The target was a DUF4279 domain-containing protein from Tsukamurella.

Target sequence: MPLIHRAVASLQLSGLALDPSAITRTLGTSPTLSYARGDLVPAGRGTRTARFGLWSLAVEDTEPADIDTQVTRLLTGLPTDLGVWRELSDQYTLRLFCGWFLQGGNEGVTLSPTTLASLGARGIALDLDIYSAPYRFDDSV

Starting minibinder: MKKELAEELLDIVDEALEEVDDGYFPSKYIKGKYEVHFSEPGRYPVFKDNVWYLVDDDGNVEELQ

Here is the predicted structure of the unmutated complex.
């Protein structure tokens, strides 16, 4: 099975009452991007008002896709106490956002049982956005 | 990447973000021959002319191949 060409990943916590500073203290790690509901936040070269709170931590993209490495990088340095994660998942939506860029018509990736167990134990859902390969008929003439 | 194309992609993302509801994102925005995706905050896949690009809130544009 050919591997997915490129994968992006971020751990995202969201909620209407999410306080980004409190999440940073609880997780012991500064986010890549965070805001509270009502904040003016970047949107392209402009701004928008956030309708919900977000705490997001991105990791380096992989080429080819290597989700196990991305999850290991994200979870390294975060709390291992599952009680912490239970309290977070009771209050907020916890997602691992994955963006998968295909380059061919039939590509995939394997998530190990350890990765799946780690996400499940923490109440972290997978949120996949899979981007189709470009059409082969767009080749140079 | 040509400067004109990079500026066009930034303009596409700006327009798309202006058109969506505040705090609510559809998964993507399609206008004419462009497709902009909003699933990741701050970094936006754009499909244009059979090519994927990544555009971010810092004004960076990357062509994926």
């Amino acid at each position: 099975m050919p591997l997915i060409h490129r994968a992006v990943a971020s751990l995202q916590l969201s909620g209407l009452a999410l306080d980004p500073s409190a999440i940073t203290r609880t997780l012991g790690t500064s986010p890549t991007l965070s805001y509270a509901r009502g904040d003016l936040v970047p949107a392209g070269r402009g701004t928008r008002t956030a309708r919900f709170g977000l705490w997001s931590l991105a990791v380096e993209d992989t080429e080819p896709a290597d989700i196990d490495t991305q999850v290991t990088r994200l979870l390294t340095g975060l709390p291992t106490d599952l009680g912490v994660w239970r309290e977070l998942s009771d209050q907020y939506t916890l997602r691992l956002f994955c963006g998968w860029f295909l380059q061919g018509g039939n590509e995939g990736v394997t998530l190990s049982p350890t990765t799946l167990a780690s996400l499940g134990a923490r109440g972290i859902a997978l949120d996949l956005d899979i981007y189709s390969a470009p059409y082969r008929f767009d080749d140079s003439v | 990447m040509k400067k004109e194309l990079a500026e066009e992609l930034l303009d596409i993302v700006d327009e798309a973000l202006e058109e969506v509801d505040d705090g609510y994102f559809p998964s993507k925005y399609i206008k004419g021959k462009y497709e902009v995706h909003f699933s990741e905050p701050g970094r936006y896949p754009v499909f244009k002319d059979n090519v994927w690009y990544l555009v971010d809130d810092d004004g960076n544009v990357e062509e994926l191949q």

All structures and binding effects described here were computed, not measured.

## Step 1: E7I

The binder's Glu7, in the first helix, formed a salt bridge with the target's Arg45. The model predicted impaired binding for E7I. Isoleucine made no lasting target contact, so the lost charge pairing was the likely cost. The starting design remained the reference.

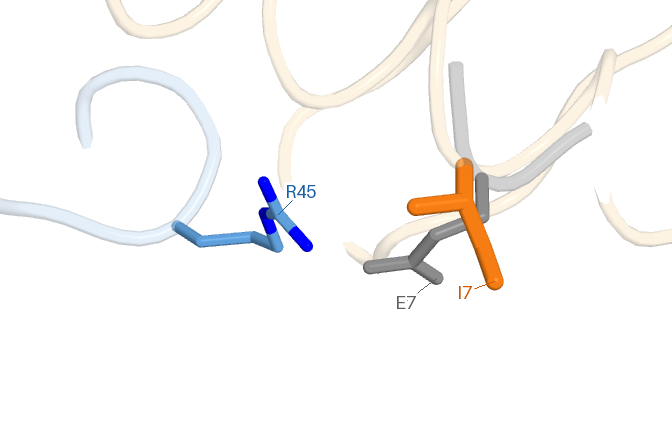
E7I near the target's Arg45, with the old side chain gray, the new one orange and target residues blue. Here and below, any dashes link polar atoms that lie close in one sampled model; the discussion ignores those that don't recur across predictions.

## Step 2: E7H

With E7H replacing the same bridging glutamate, the binder was predicted to become weaker. Histidine also found no stable partner, suggesting that polarity could not substitute for a negative charge.

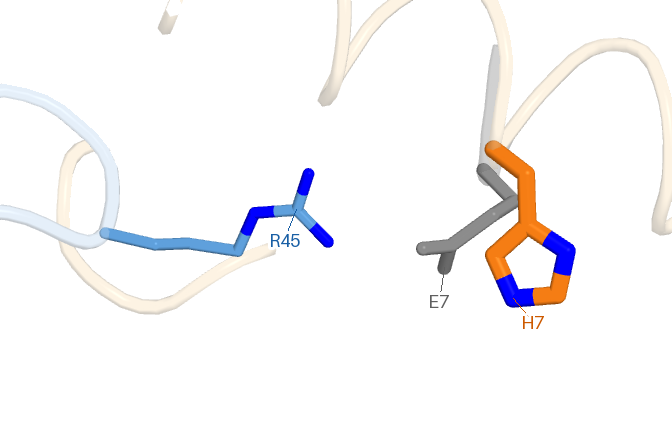
E7H near the target's Arg45.

## Step 3: D22Q

Next came D22Q, at a binder loop aspartate that grazed the target's Arg51. The result was a far looser predicted binder than the reference. The complex could not be modelled reliably. Losing an acid near an arginine may have mattered, but such a faint contact hardly explained the drop.

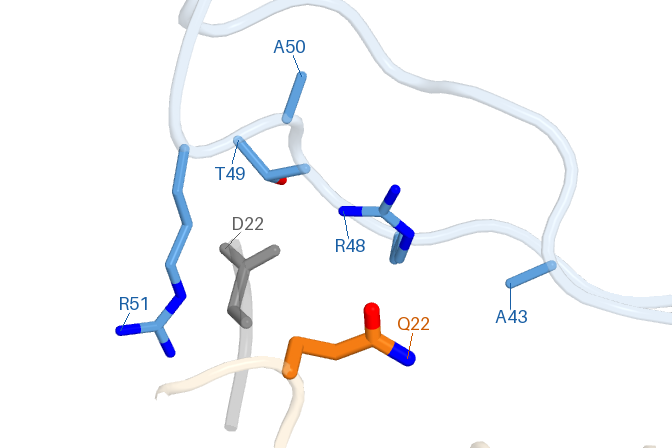
D22Q with the target's Ala43, Arg48 and Arg51.

## Step 4: R43W

The binder's Arg43, on the third strand, touched the target's Val8 and paired with Asp61, despite lying near the like-charged Arg6. Modelled binding was impaired by R43W. Tryptophan reached the target's Val8, Phe97, Phe101 and Tyr131, but the salt bridge vanished and the binder's Glu62 ended up near Asp61. The electrostatic penalty probably outweighed the added packing.

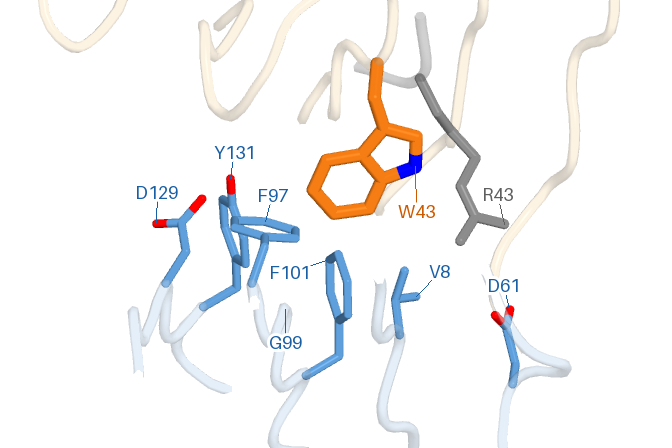
R43W with the target's Val8, Asp61, Phe97, Phe101 and Tyr131.

## Step 5: E40Y/D49L

Both changes fell in binder loops: Glu40 rested against the target's Phe97, while Asp49 had no consistent partner. With E40Y/D49L, predicted binding became much weaker. No dependable binding geometry emerged, and neither change could be blamed individually.

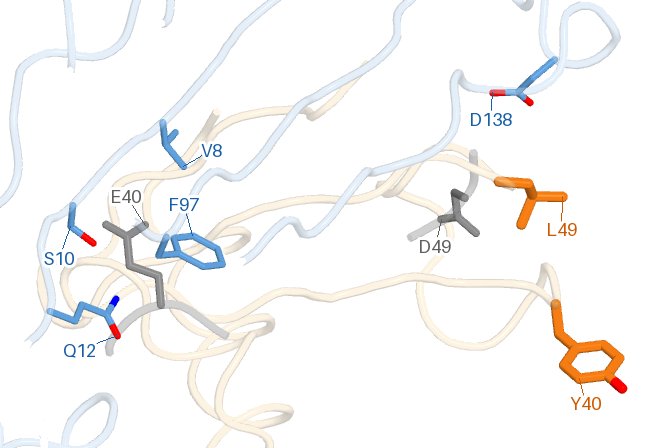
E40Y/D49L laid onto the earlier design's pose, with the target's Val8, Phe97 and Asp138.

## Step 6: N50E

N50E altered a binder loop asparagine that lay against the target's Pro134 and Tyr135 and hydrogen-bonded to the latter's backbone. The variant was predicted to bind far more loosely than the reference, and its placement was uncertain. Glutamate is longer and lacks asparagine's side-chain hydrogen-bond donor, so it may have fitted poorly there.

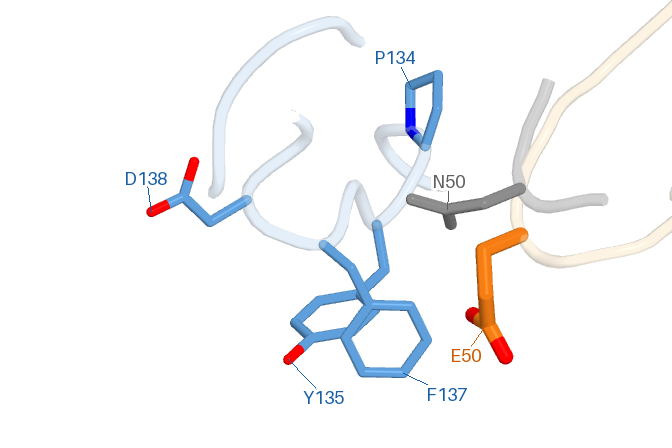
N50E with the target's Pro134, Tyr135 and Asp138.

## Step 7: L64I

The binder's Leu64, on the last strand, contacted the target's Arg6 and Phe101. The model gave improved binding for L64I, which became the reference. Isoleucine kept the same partners, so the contacts did not explain the gain, though beta-branched residues generally suit strands.

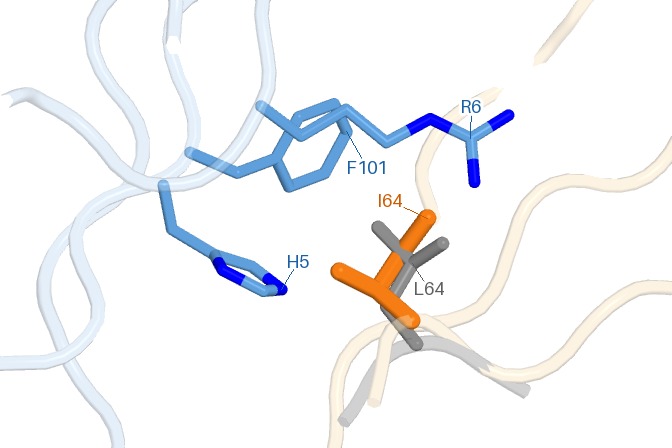
L64I with the target's His5, Arg6 and Phe101.

## Step 8: D22Y

In this reference, the binder's Asp22 made a backbone hydrogen bond to the target's Arg51. Once D22Y was introduced, predicted binding weakened. Tyrosine leaned on the target's Arg48 instead. Like glutamine, it removed a negative charge from an arginine-rich neighborhood, a plausible shared cause.

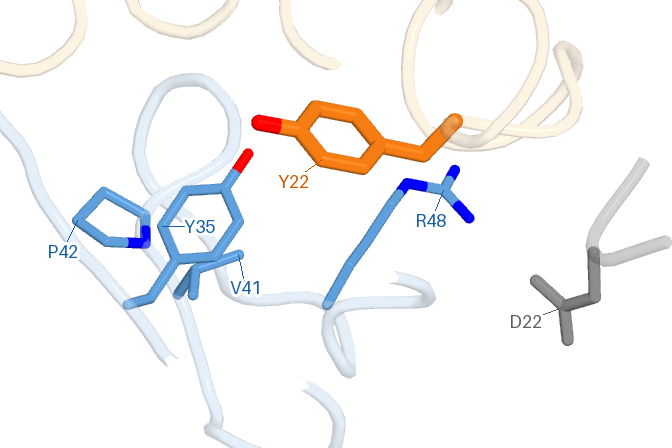
D22Y with the target's Tyr35, Pro42 and Arg48, the old binder laid onto the new pose.

## Step 9: E40M

E40M returned to the binder glutamate beside the target's Phe97. It gave a tighter predicted binder and became the reference. Methionine spread across the target's Val8, Phe97, Phe101 and Tyr131, and the binder's Pro41 picked up Gln12. A long, flexible, nonpolar chain probably suited this aromatic patch better than a carboxylate.

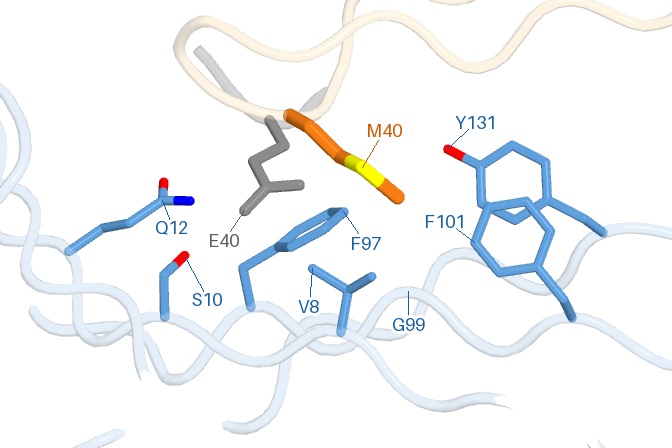
E40M with the target's Val8, Phe97, Phe101 and Tyr131.

## Step 10: L10S

The binder's helical Leu10 only brushed the target's Arg45. Computed binding was essentially unaltered by L10S, and the reference stayed. Serine was equally peripheral and, despite some shifts elsewhere, the position seemed to contribute little.

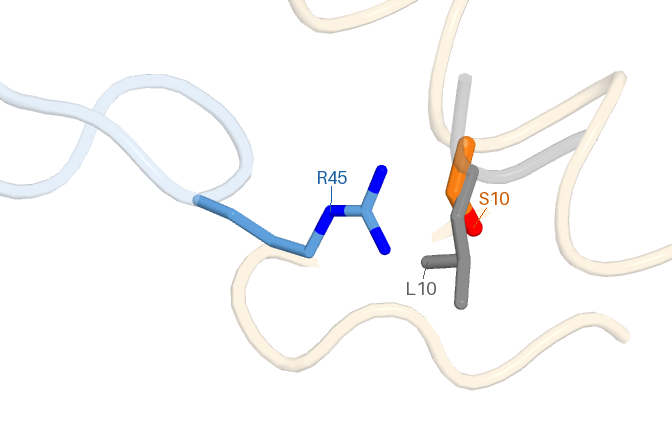
L10S near the target's Arg45.

## Step 11: Y24L

The binder's loop residue Tyr24 made marginal contact with the target's Arg51. With Y24L, the binder was predicted to be neither appreciably tighter nor weaker, so the change was not kept. Leucine had no regular target contact, suggesting that the ring had been dispensable.

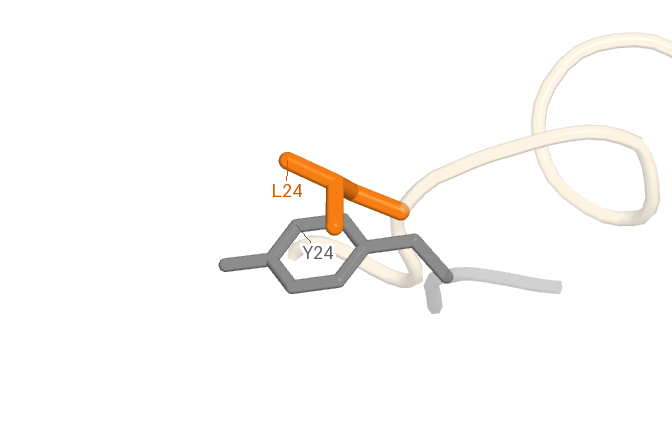
Y24L, with no target residue close enough to be drawn.

## Step 12: S39L

S39L changed a binder loop serine that touched the target's Phe97 and hydrogen-bonded to Asp129. The variant was modelled as tighter than the reference and replaced it. Leucine lay against Asp129 without that bond, while the binder's Pro41 traded the target's Leu54 for Phe97. Better seating of the loop may have repaid the lost hydrogen bond.

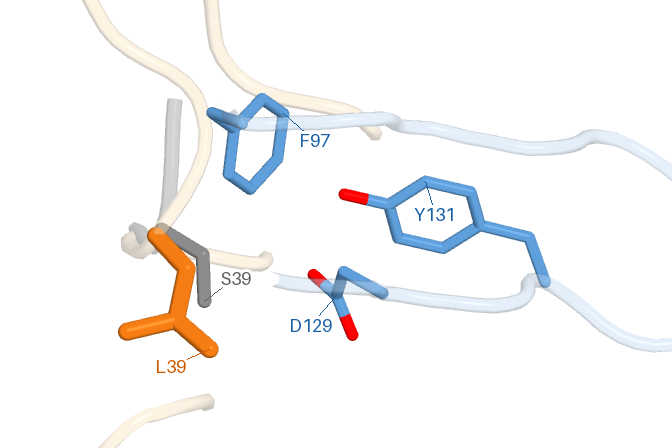
S39L with the target's Phe97, Asp129 and Tyr131.

## Step 13: L17F/G23D

The binder's helical Leu17 touched the target's Ala43, and its loop residue Gly23 skimmed Arg51. The model predicted improved binding for L17F/G23D, and both changes entered the reference. Phenylalanine covered the target's Ala43 and Gly44, where the binder's Asp57 lost its hold, and Asp23 formed a salt bridge with Arg51. Either the ring or the charge could have helped, as neither was tried alone.

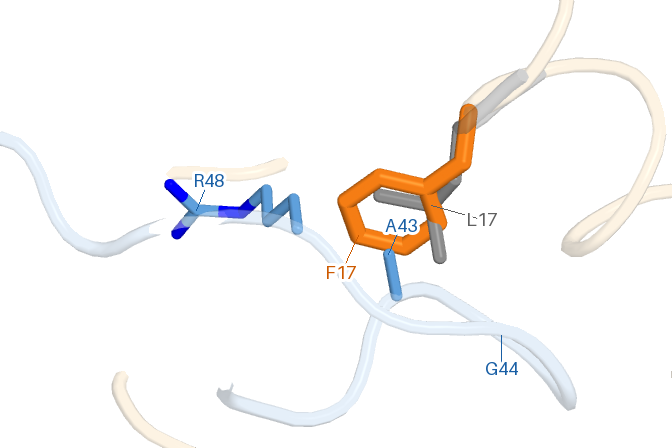
L17F with the target's Ala43, Gly44 and Arg48.

## Step 14: D11F

The binder's helical Asp11 was salt-bridged to the target's Arg45. After D11F, predicted binding stayed about the same, and the change was dropped. Phenylalanine scarcely reached Arg45, but the binder's Asp22 gained a salt bridge with the target's Arg48, which may have compensated.

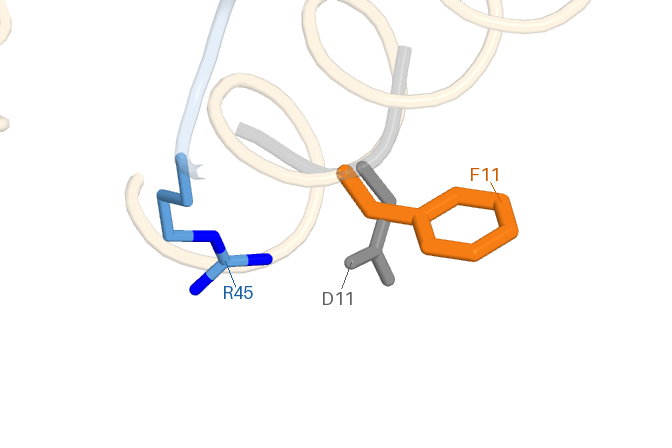
D11F near the target's Arg45.

## Step 15: M40I

M40I replaced the binder methionine spanning the target's Val8, Phe97, Phe101 and Tyr131. It produced a far looser predicted binder than the reference. Isoleucine retained only Phe97, and the binder's Pro41 slipped off the target's Ser56 and Phe97. Hydrophobicity alone was apparently insufficient without methionine's reach.

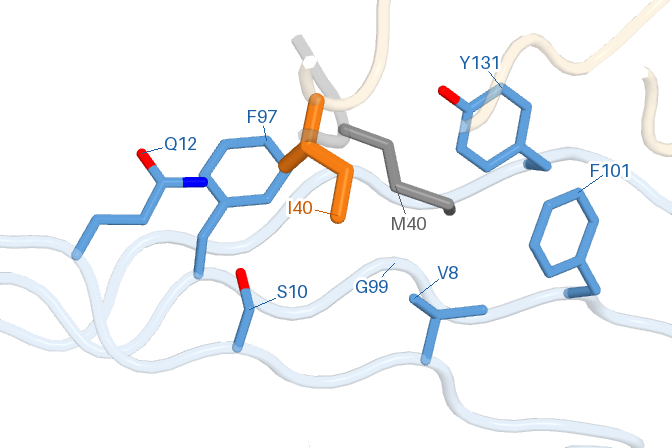
M40I with the target's Val8, Phe97, Phe101 and Tyr131.

## Step 16: M40A

M40A cut the same side chain back to a methyl group. Modelled binding was severely impaired. Alanine merely grazed the target's Ser10 and Gln12, while the binder's Leu39 shifted toward Val8 and Gly99. That rearrangement apparently could not make up for the missing methionine.

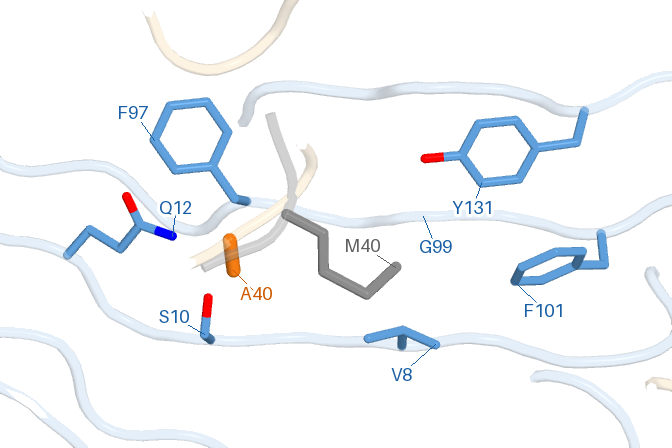
M40A with the target's Val8, Ser10, Gln12 and Phe97.

## Step 17: M40P

With M40P in place of that methionine, the binder was predicted to become weaker, and the reference stood. Proline hardly touched the target's Phe97, and the binder's Pro41 moved toward Leu33. Short reach was again a likely cause, though the contacts did not show why proline cost less than isoleucine or alanine.

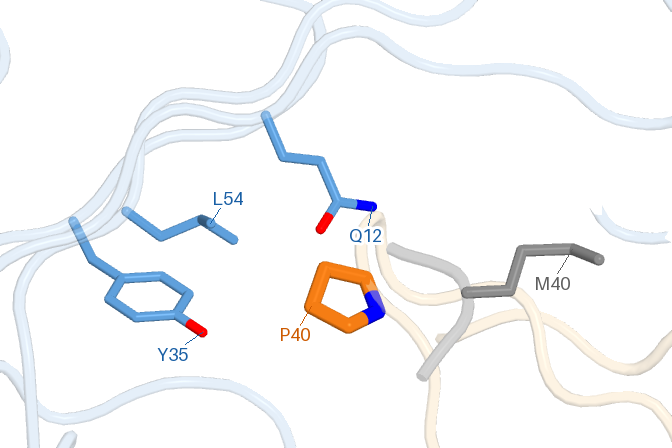
M40P with the target's Gln12, Tyr35 and Leu54, the old binder laid onto the new pose.

## The resulting design and what the target favored

The best design carried L17F/G23D/S39L/E40M/L64I. It was predicted to bind far better than the start, with a confidently modelled interface.

Final sequence: MKKELAEELLDIVDEAFEEVDDDYFPSKYIKGKYEVHFLMPGRYPVFKDNVWYLVDDDGNVEEIQ

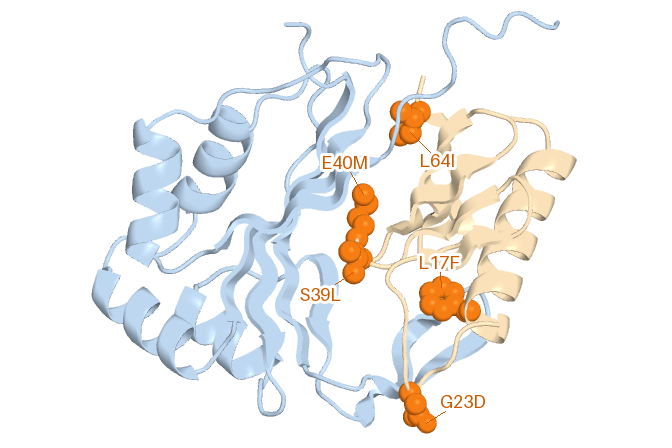
The final complex, with the target pale blue, the binder pale orange and the changed side chains as orange spheres.

The predictions favored nonpolar coverage of the target's Val8, Phe97, Phe101 and Tyr131. Binder position 40 did best with long, unbranched methionine, supported by leucine at 39 and isoleucine at 64. The binder's Pro41, Pro45, Trp52 and Leu54 completed this face but were never varied.

Around that core, the predictions favored acids near the target's arginines: the binder's Glu7 and the unvaried Asp14 at Arg45, and Asp22 near Arg48 and Arg51. Asp23 facing Arg51 and Phe17 over the target's Ala43 and Gly44 were supported only as a pair. The binder's Arg43 was best kept opposite the target's Asp61, and its Asn50 beside Tyr135. Binder positions 10, 11 and 24 tolerated the substitutions tried.

The changes to avoid, by these predictions, were shorter or branched residues at binder position 40, loss of the acid at 7 or 22, tryptophan at 43 and glutamate at 50.